Q: The target is a 3-hydroxyacyl-ACP dehydratase from Bacteroidota, possibly a single domain of it: MLLNDLYTIDKIIPRDTGNTILVEIRLNPDHDIFKGHFPGDPVLPGVCIIQILKEIVSRQMRMDLLIDKIISARFLSIIDPGADTVINFDLELESGTKDTHILCNASIYSGTKVFCRYKGTFKLLQK

The starting minibinder is: SSIKEAIREYLEEYFPRFAKELDMEGVDVEDIRFDVDNYSPSEIERLVKAAKPDMPEERREFIERALEEFRESQ

Backbone model:
Amino acid sequence: MLLNDLYTIDKIIPRDTGNTILVEIRLNPDHDIFKGHFPGDPVLPGVCIIQILKEIVSRQMRMDLLIDKIISARFLSIIDPGADTVINFDLELESGTKDTHILCNASIYSGTKVFCRYKGTFKLLQK
Amino acid sequence: SSIKEAIREYLEEYFPRFAKELDMEGVDVEDIRFDVDNYSPSEIERLVKAAKPDMPEERREFIERALEEFRESQ
């Protein structure tokens, strides 16, 4: 789990227009991951964006989730944890009644800089 | 451009290593896309600098030449 280690959640703002949620996170620029990625030039790995997204959705849905299918994951810009410390996860989440799957559309950005656009499904972790 | 393609290949090589380090199941490099055409010139320069130490000498020489051409096109 990267929550409260690599990042913290600053705000959760439900939107009035349906099932959308804005989650604001704050990166820890001093995290050891940035010593290796990359020495002297910290960049958040794209795979970390996907893991953070799964952790946020799991928390919001109160479900232990696994990645089921990635329909699309596009990395449009790099994240510098020093310059881009505060990041928005703009989420649209859909589930059927009593469904074990969550459809997620997400935009990950800071200001006008879009880092990632994601569409995929998560599924309930079976005990 | 050839530099952007080289950067995309580098990111694709690195992605599965990091996914394995995080013990992430269900994430394959074929499921993601690095849209390097959207990257700024400074982002390209940063990624080239990060990638070069991991490359064989012949690949480094190619990358340096491609980076010079990229800079001239800016």

Where do they meet?

A: The binder's first helix and the following loop cover the target's Phe38, Val47 and Ile50. A binder strand pairs with the target's Ala73 and Phe75, and the second helix reaches target residues Asp41, Ser77, Ile78, Asp80 and Lys113. All structures and binding outcomes here are computational estimates, and none has been measured.

Q: What does Y14L+F18L+I32V+R33E do to the binder?

A: Predicted binding is stronger, making this the current lead. Leu14 still touches the target's Phe38, and Val32 its Ala73 and Phe75. Leu18 keeps target Pro45 and Val47 while trading Ile33 for His37. Glu33 retains the strand pairing and adds a salt bridge to target Arg74. Replacing a positive charge beside that arginine plausibly helps, though no mutation is isolated.

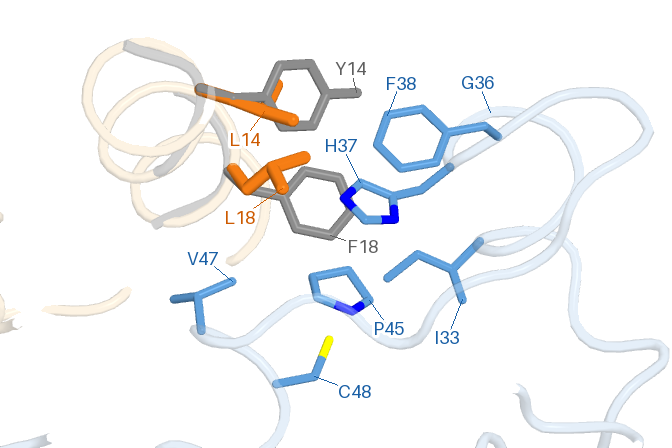
F18L and Y14L near target Phe38, Pro45 and Val47, with old side chains gray, new ones orange and target residues blue. These views use one predicted model apiece and draw its polar contacts as dashes; a bond that most other predictions lack is treated as absent in the text.

Q: And adding I3V+Y39F?

A: This candidate ranks higher and becomes the current lead. Val3, like the isoleucine before it, has no steady target contact. Phe39 still lies against the target's Leu76 and Ser77, but lacks the hydroxyl that bonded to its Phe75 backbone. Glu33 also loses its salt bridge, so the contacts don't explain the gain.

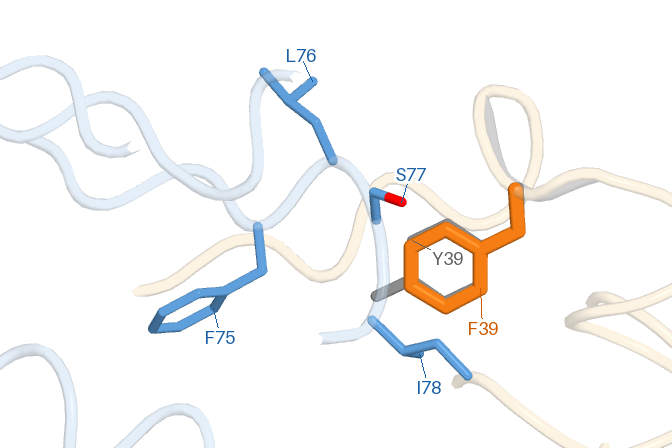
Y39F beside target Phe75, Leu76 and Ser77.

Q: How does M24F+E33H+F34L+L47Y fare?

A: It is expected to be a much weaker binder, and no reliable bound structure emerges. In the current lead, Met24 nestles against the target's Val47, Ile50 and Gln51, Glu33 and Phe34 meet its strand, and Leu47 touches its Ile78. Rigid rings at 24 and 47 may fit poorly, but the cause is unresolved.

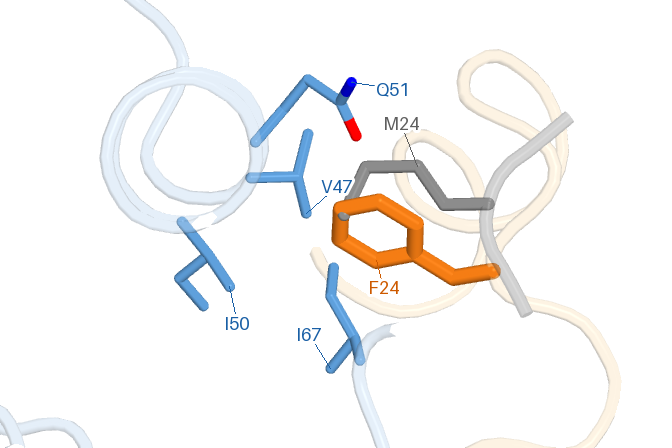
M24F near target Val47, Ile50 and Gln51.

Q: What about E25A+L47F?

A: It ranks lower. Ala25 gives up a marginal contact with target Ile67. Phe47 keeps target Ile78 and also reaches Phe38, but the binder's Leu14 loses Phe38, and its Met24 shifts from target Val47 and Gln51 to Ile67. The larger ring may unsettle the surrounding fit.

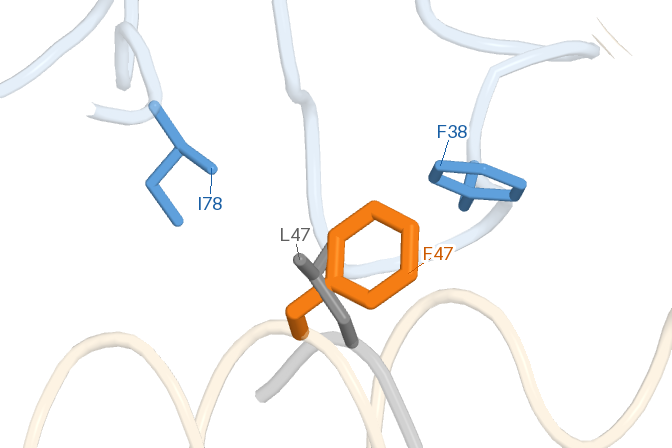
L47F with target Phe38 and Ile78.

Q: What happens with D31G+N38A+F39M+E45R?

A: Predicted binding is far weaker. Gly31 exchanges contact with target Ile70 for backbone hydrogen bonds to Ile71 and Ala73. Ala38 cannot make asparagine's hydrogen bond to the target's Leu76 backbone, Met39 keeps the phenylalanine's partners, and position 45 stays off the interface. The lost bond or a floppier loop could be responsible.

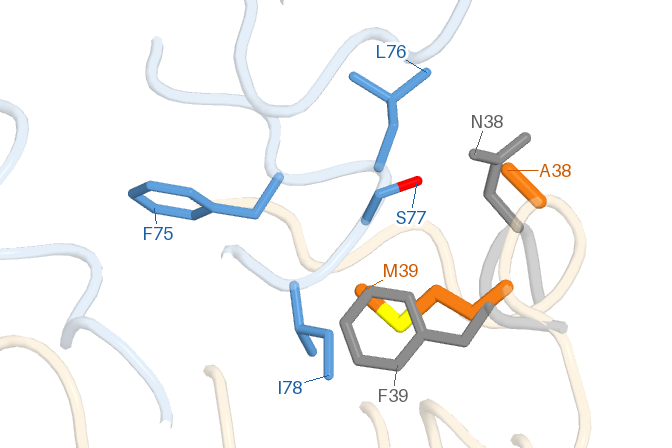
F39M and N38A near target Leu76 and Ser77.

Q: And Y10G+A19G+M24G+D35L?

A: These are predicted to diminish binding sharply, leaving no trustworthy pose. Glycine removes the side chains with which Tyr10 meets target Phe38 and Met24 meets the Val47 patch, and at 10 and 19 it may destabilize the helix. Leucine cannot reproduce Asp35's salt bridge to target Arg74.

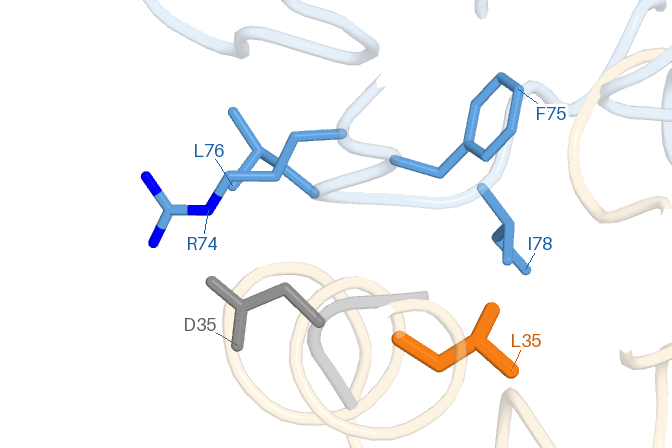
D35L, overlaid on the earlier pose, beside target Arg74, Phe75 and Leu76.

Q: What comes of A19M+L22N?

A: The ranking is about the same, so the current lead stays. Met19 only grazes the target's Val47 and Ile70, while Asn22 keeps just a trace of leucine's contact with Val47. That suggests position 22 need not be hydrophobic.

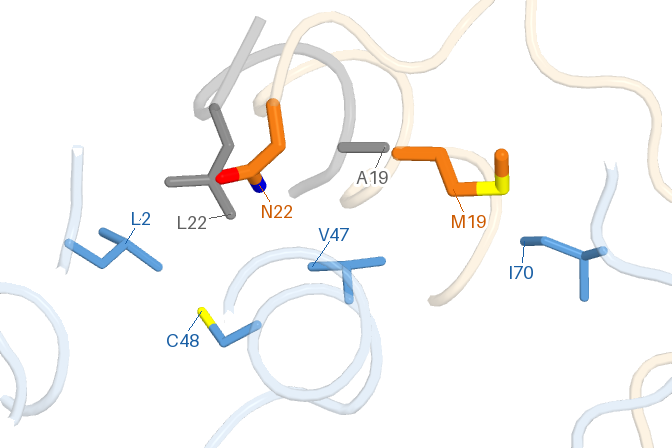
L22N and A19M near target Val47, Cys48 and Ile70.

Q: How about L14A+V32D+F34M+R46Y?

A: It ranks far lower, with no dependable model of the complex. Ala14 offers target Phe38 less surface, Asp32 puts a charge where valine meets target Ala73 and Phe75, and Met34 removes a ring from beside Phe75. Tyrosine cannot replace Arg46's salt bridges to target Asp41 and Asp80. Any of these could matter.

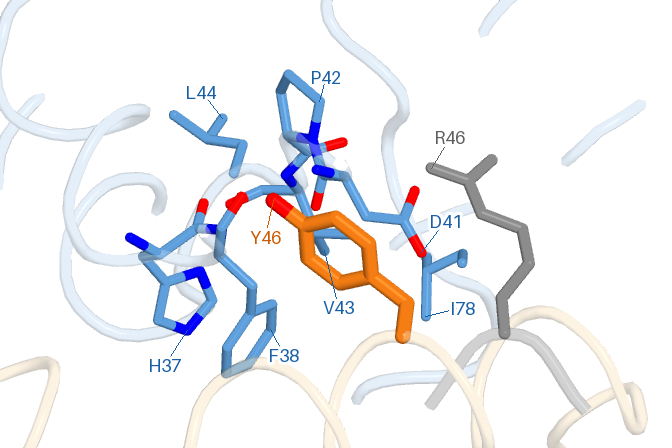
R46Y, overlaid on the earlier pose, near target Asp41, Pro42 and Ile78.

Q: What does L14F+F15M+M24N+N38S give?

A: A much weaker binder is expected. Positions 14, 15 and 24 all lose steady contact with the target, where they had covered its Phe38, Val47, Ile50 and Phe75. Ser38 still touches target Leu76, but without the hydrogen bond. The loss of so much hydrophobic packing is a likely reason.

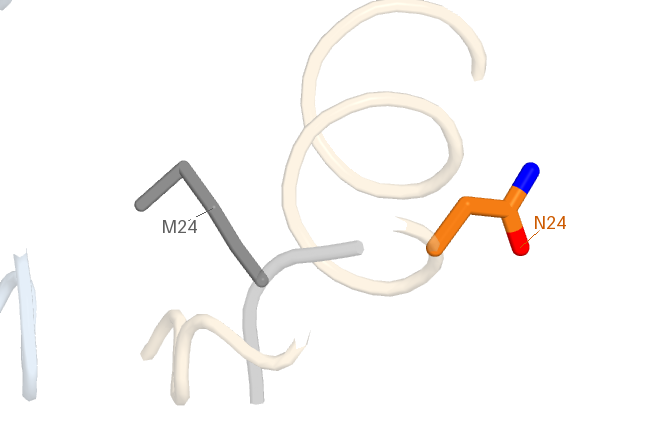
M24N, with the old binder overlaid on the new pose and no target residue near enough to draw.

Q: And A50S+E72A?

A: Predicted binding is essentially unchanged, and neither mutation is kept. Ser50 preserves alanine's contact with target Phe38 and adds a hydrogen bond to Asp41, while position 72 remains off the interface. Glu33 regains its salt bridge to target Arg74, so extra polar contacts need not improve the ranking.

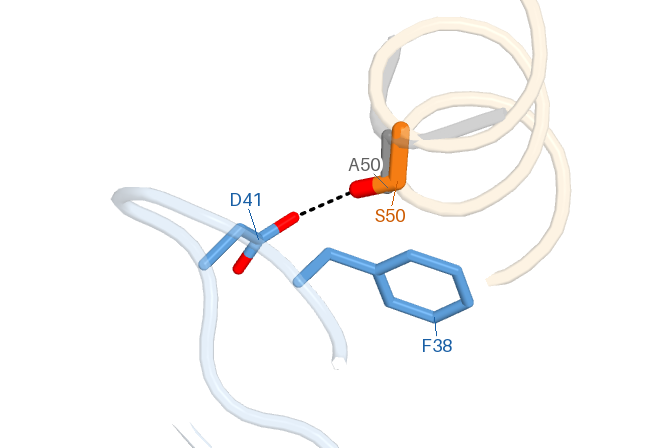
A50S beside target Phe38 and Asp41.

Q: Where does L22M+E33Q+D35Y+N38D land?

A: It ranks about level with the current lead, which stays. Met22 extends from target Val47 to Cys48 and Gln51. Gln33 loses contact with target Arg74, Tyr35 touches it without a salt bridge, and Asp38 drops the hydrogen bond to target Leu76. Positions 33 and 35 keep their backbone pairing, which may matter more than their charges.

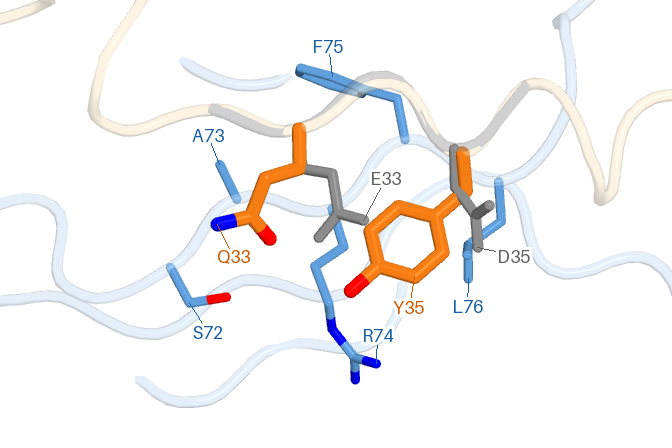
D35Y and E33Q along target Ala73, Arg74, Phe75 and Leu76.

Q: What about L18W+L22K?

A: Little change in binding is predicted, and the current lead is retained. Trp18 leaves the target's Pro45 and Val47 for Ile33, Gly36 and His37, and Lys22 moves from target Val47 to Ile33. The new contacts may offset the old.

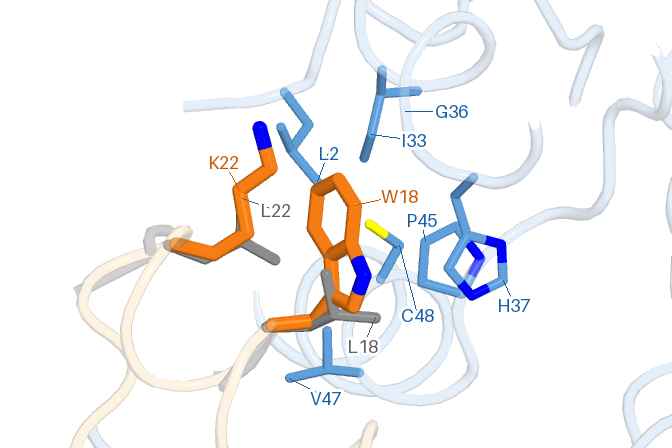
L18W and L22K near target Ile33, Gly36, His37 and Val47.

Q: How does L18Y+A19K+M24R+F39M do?

A: Predicted binding falls steeply, and the binder has no well-defined placement. Leu18, Met24 and, marginally, Ala19 border the target's Val47 in the current lead, so charges at 19 and 24 may suit that greasy surface badly. Met39 also removes the ring beside target Leu76, which clouds the attribution.

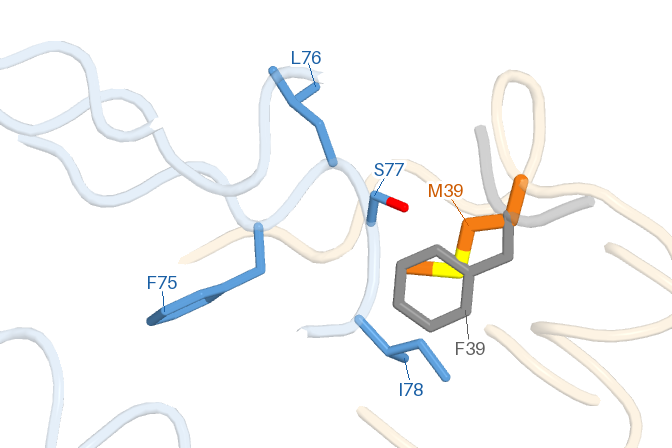
F39M near target Leu76 and Ser77.

Q: And F15L+E43N?

A: The pair is predicted to diminish binding. Leu15 touches only target Val47, whereas phenylalanine also reaches Ile50 and Phe75. Asn43 keeps glutamate's hydrogen bonds to target Ser77 and the Ile78 backbone, but loses the salt bridge to Lys113. Either loss could account for it.

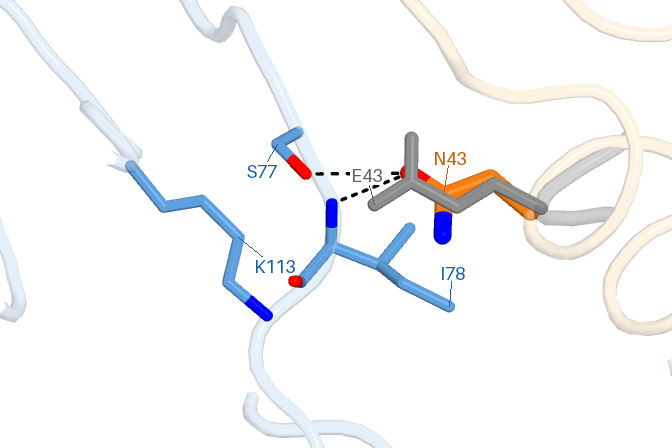
E43N with target Ser77, Ile78 and Lys113.

Q: What is the effect of F15Y+V32G?

A: This candidate ranks much lower. Tyr15 keeps target Val47 and Phe75 but swaps Ile50 for Gly46, bringing a hydroxyl into nonpolar surroundings. Gly32 loses target Phe75 and only brushes Ala73. Glycine also favors strands less than valine does, so both packing and strand shape may suffer.

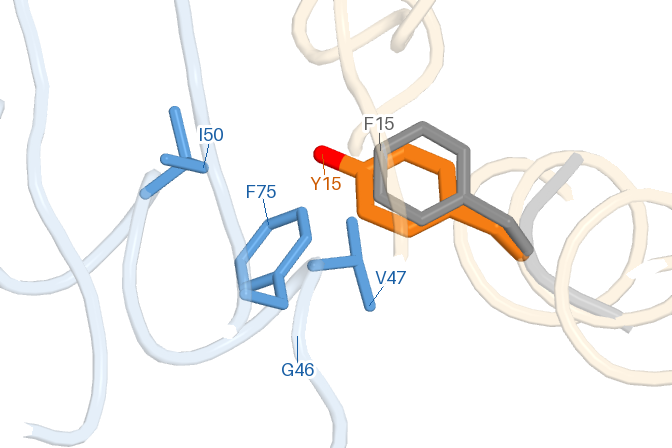
F15Y among target Gly46, Val47, Ile50 and Phe75.

Q: How about E33W+A50Y?

A: It is expected to be a weaker binder. Trp33 maintains the strand pairing and the contact with target Arg74, and Tyr50 touches target Asp41 as well as Phe38. The binder's Asp35 loses target Leu76. Crowding is possible, but the contacts offer no clear explanation.

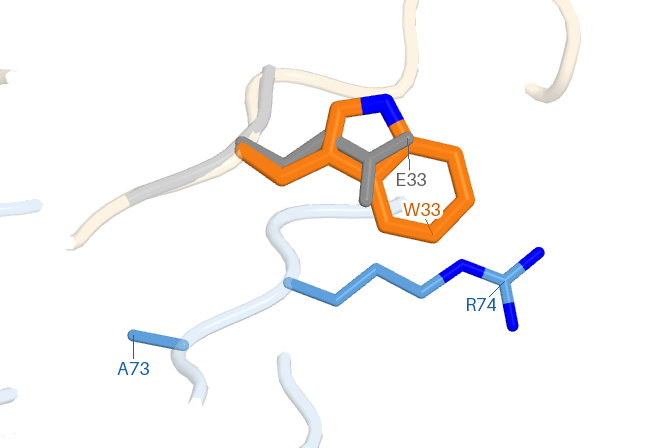
E33W beside target Ala73 and Arg74.

Q: What happens with L22M+M24E+E25R+F39V?

A: Predicted binding is far weaker, with no credible bound arrangement. Glu24 puts a charge where methionine meets target Val47 and Ile50, and Val39 offers target Leu76 less surface. Met22 is tolerated in an earlier candidate and Glu25 hardly meets the target, so 24 and 39 are the likelier causes.

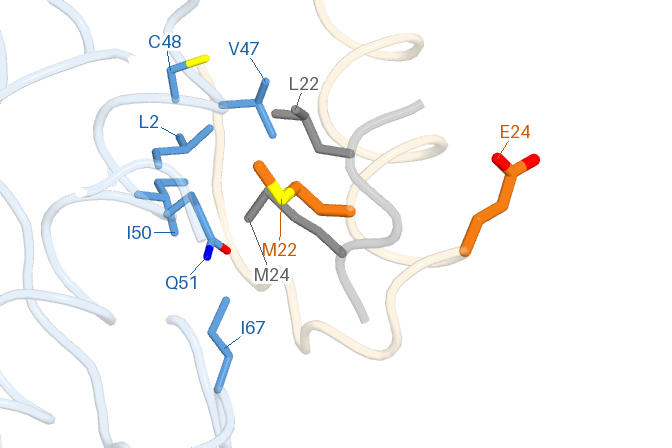
L22M and M24E, overlaid on the earlier pose, near target Val47, Ile50 and Gln51.

Q: Which design ranks highest overall?

A: The one carrying I3V+Y14L+F18L+I32V+R33E+Y39F, which is predicted to bind more strongly than the start, with a confidently modelled interface: SSVKEAIREYLEELFPRLAKELDMEGVDVEDVEFDVDNFSPSEIERLVKAAKPDMPEERREFIERALEEFRESQ

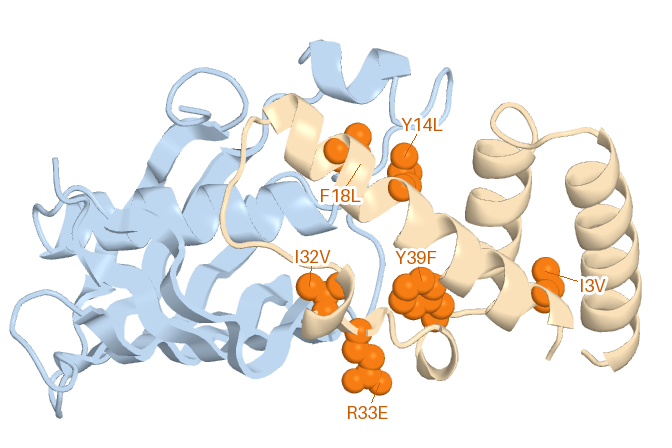
The final complex, with the target pale blue, the binder pale orange and the changed side chains as orange spheres.

Q: What does this target want from a binder?

A: The predictions favor hydrophobic cover for the target's Val47, Ile50 and Phe75, supplied by the binder's Phe15, Met24, Val32 and Phe34. They also favor backbone pairing through binder positions 33 and 35, Phe39 against target Leu76, and Leu14 against target Phe38. On the second helix, the best design has Glu43 facing target Lys113, Leu47 on Ile78, and Arg46 facing Asp41 and Asp80.

Binder positions 18, 22, 33 and 35 accept some quite different side chains. The predictions disfavor replacing Phe15 or Met24, putting glycine or a charge at 32, and placing large rings at 47 or 50. Since every candidate combines mutations, these preferences for single positions remain inferences.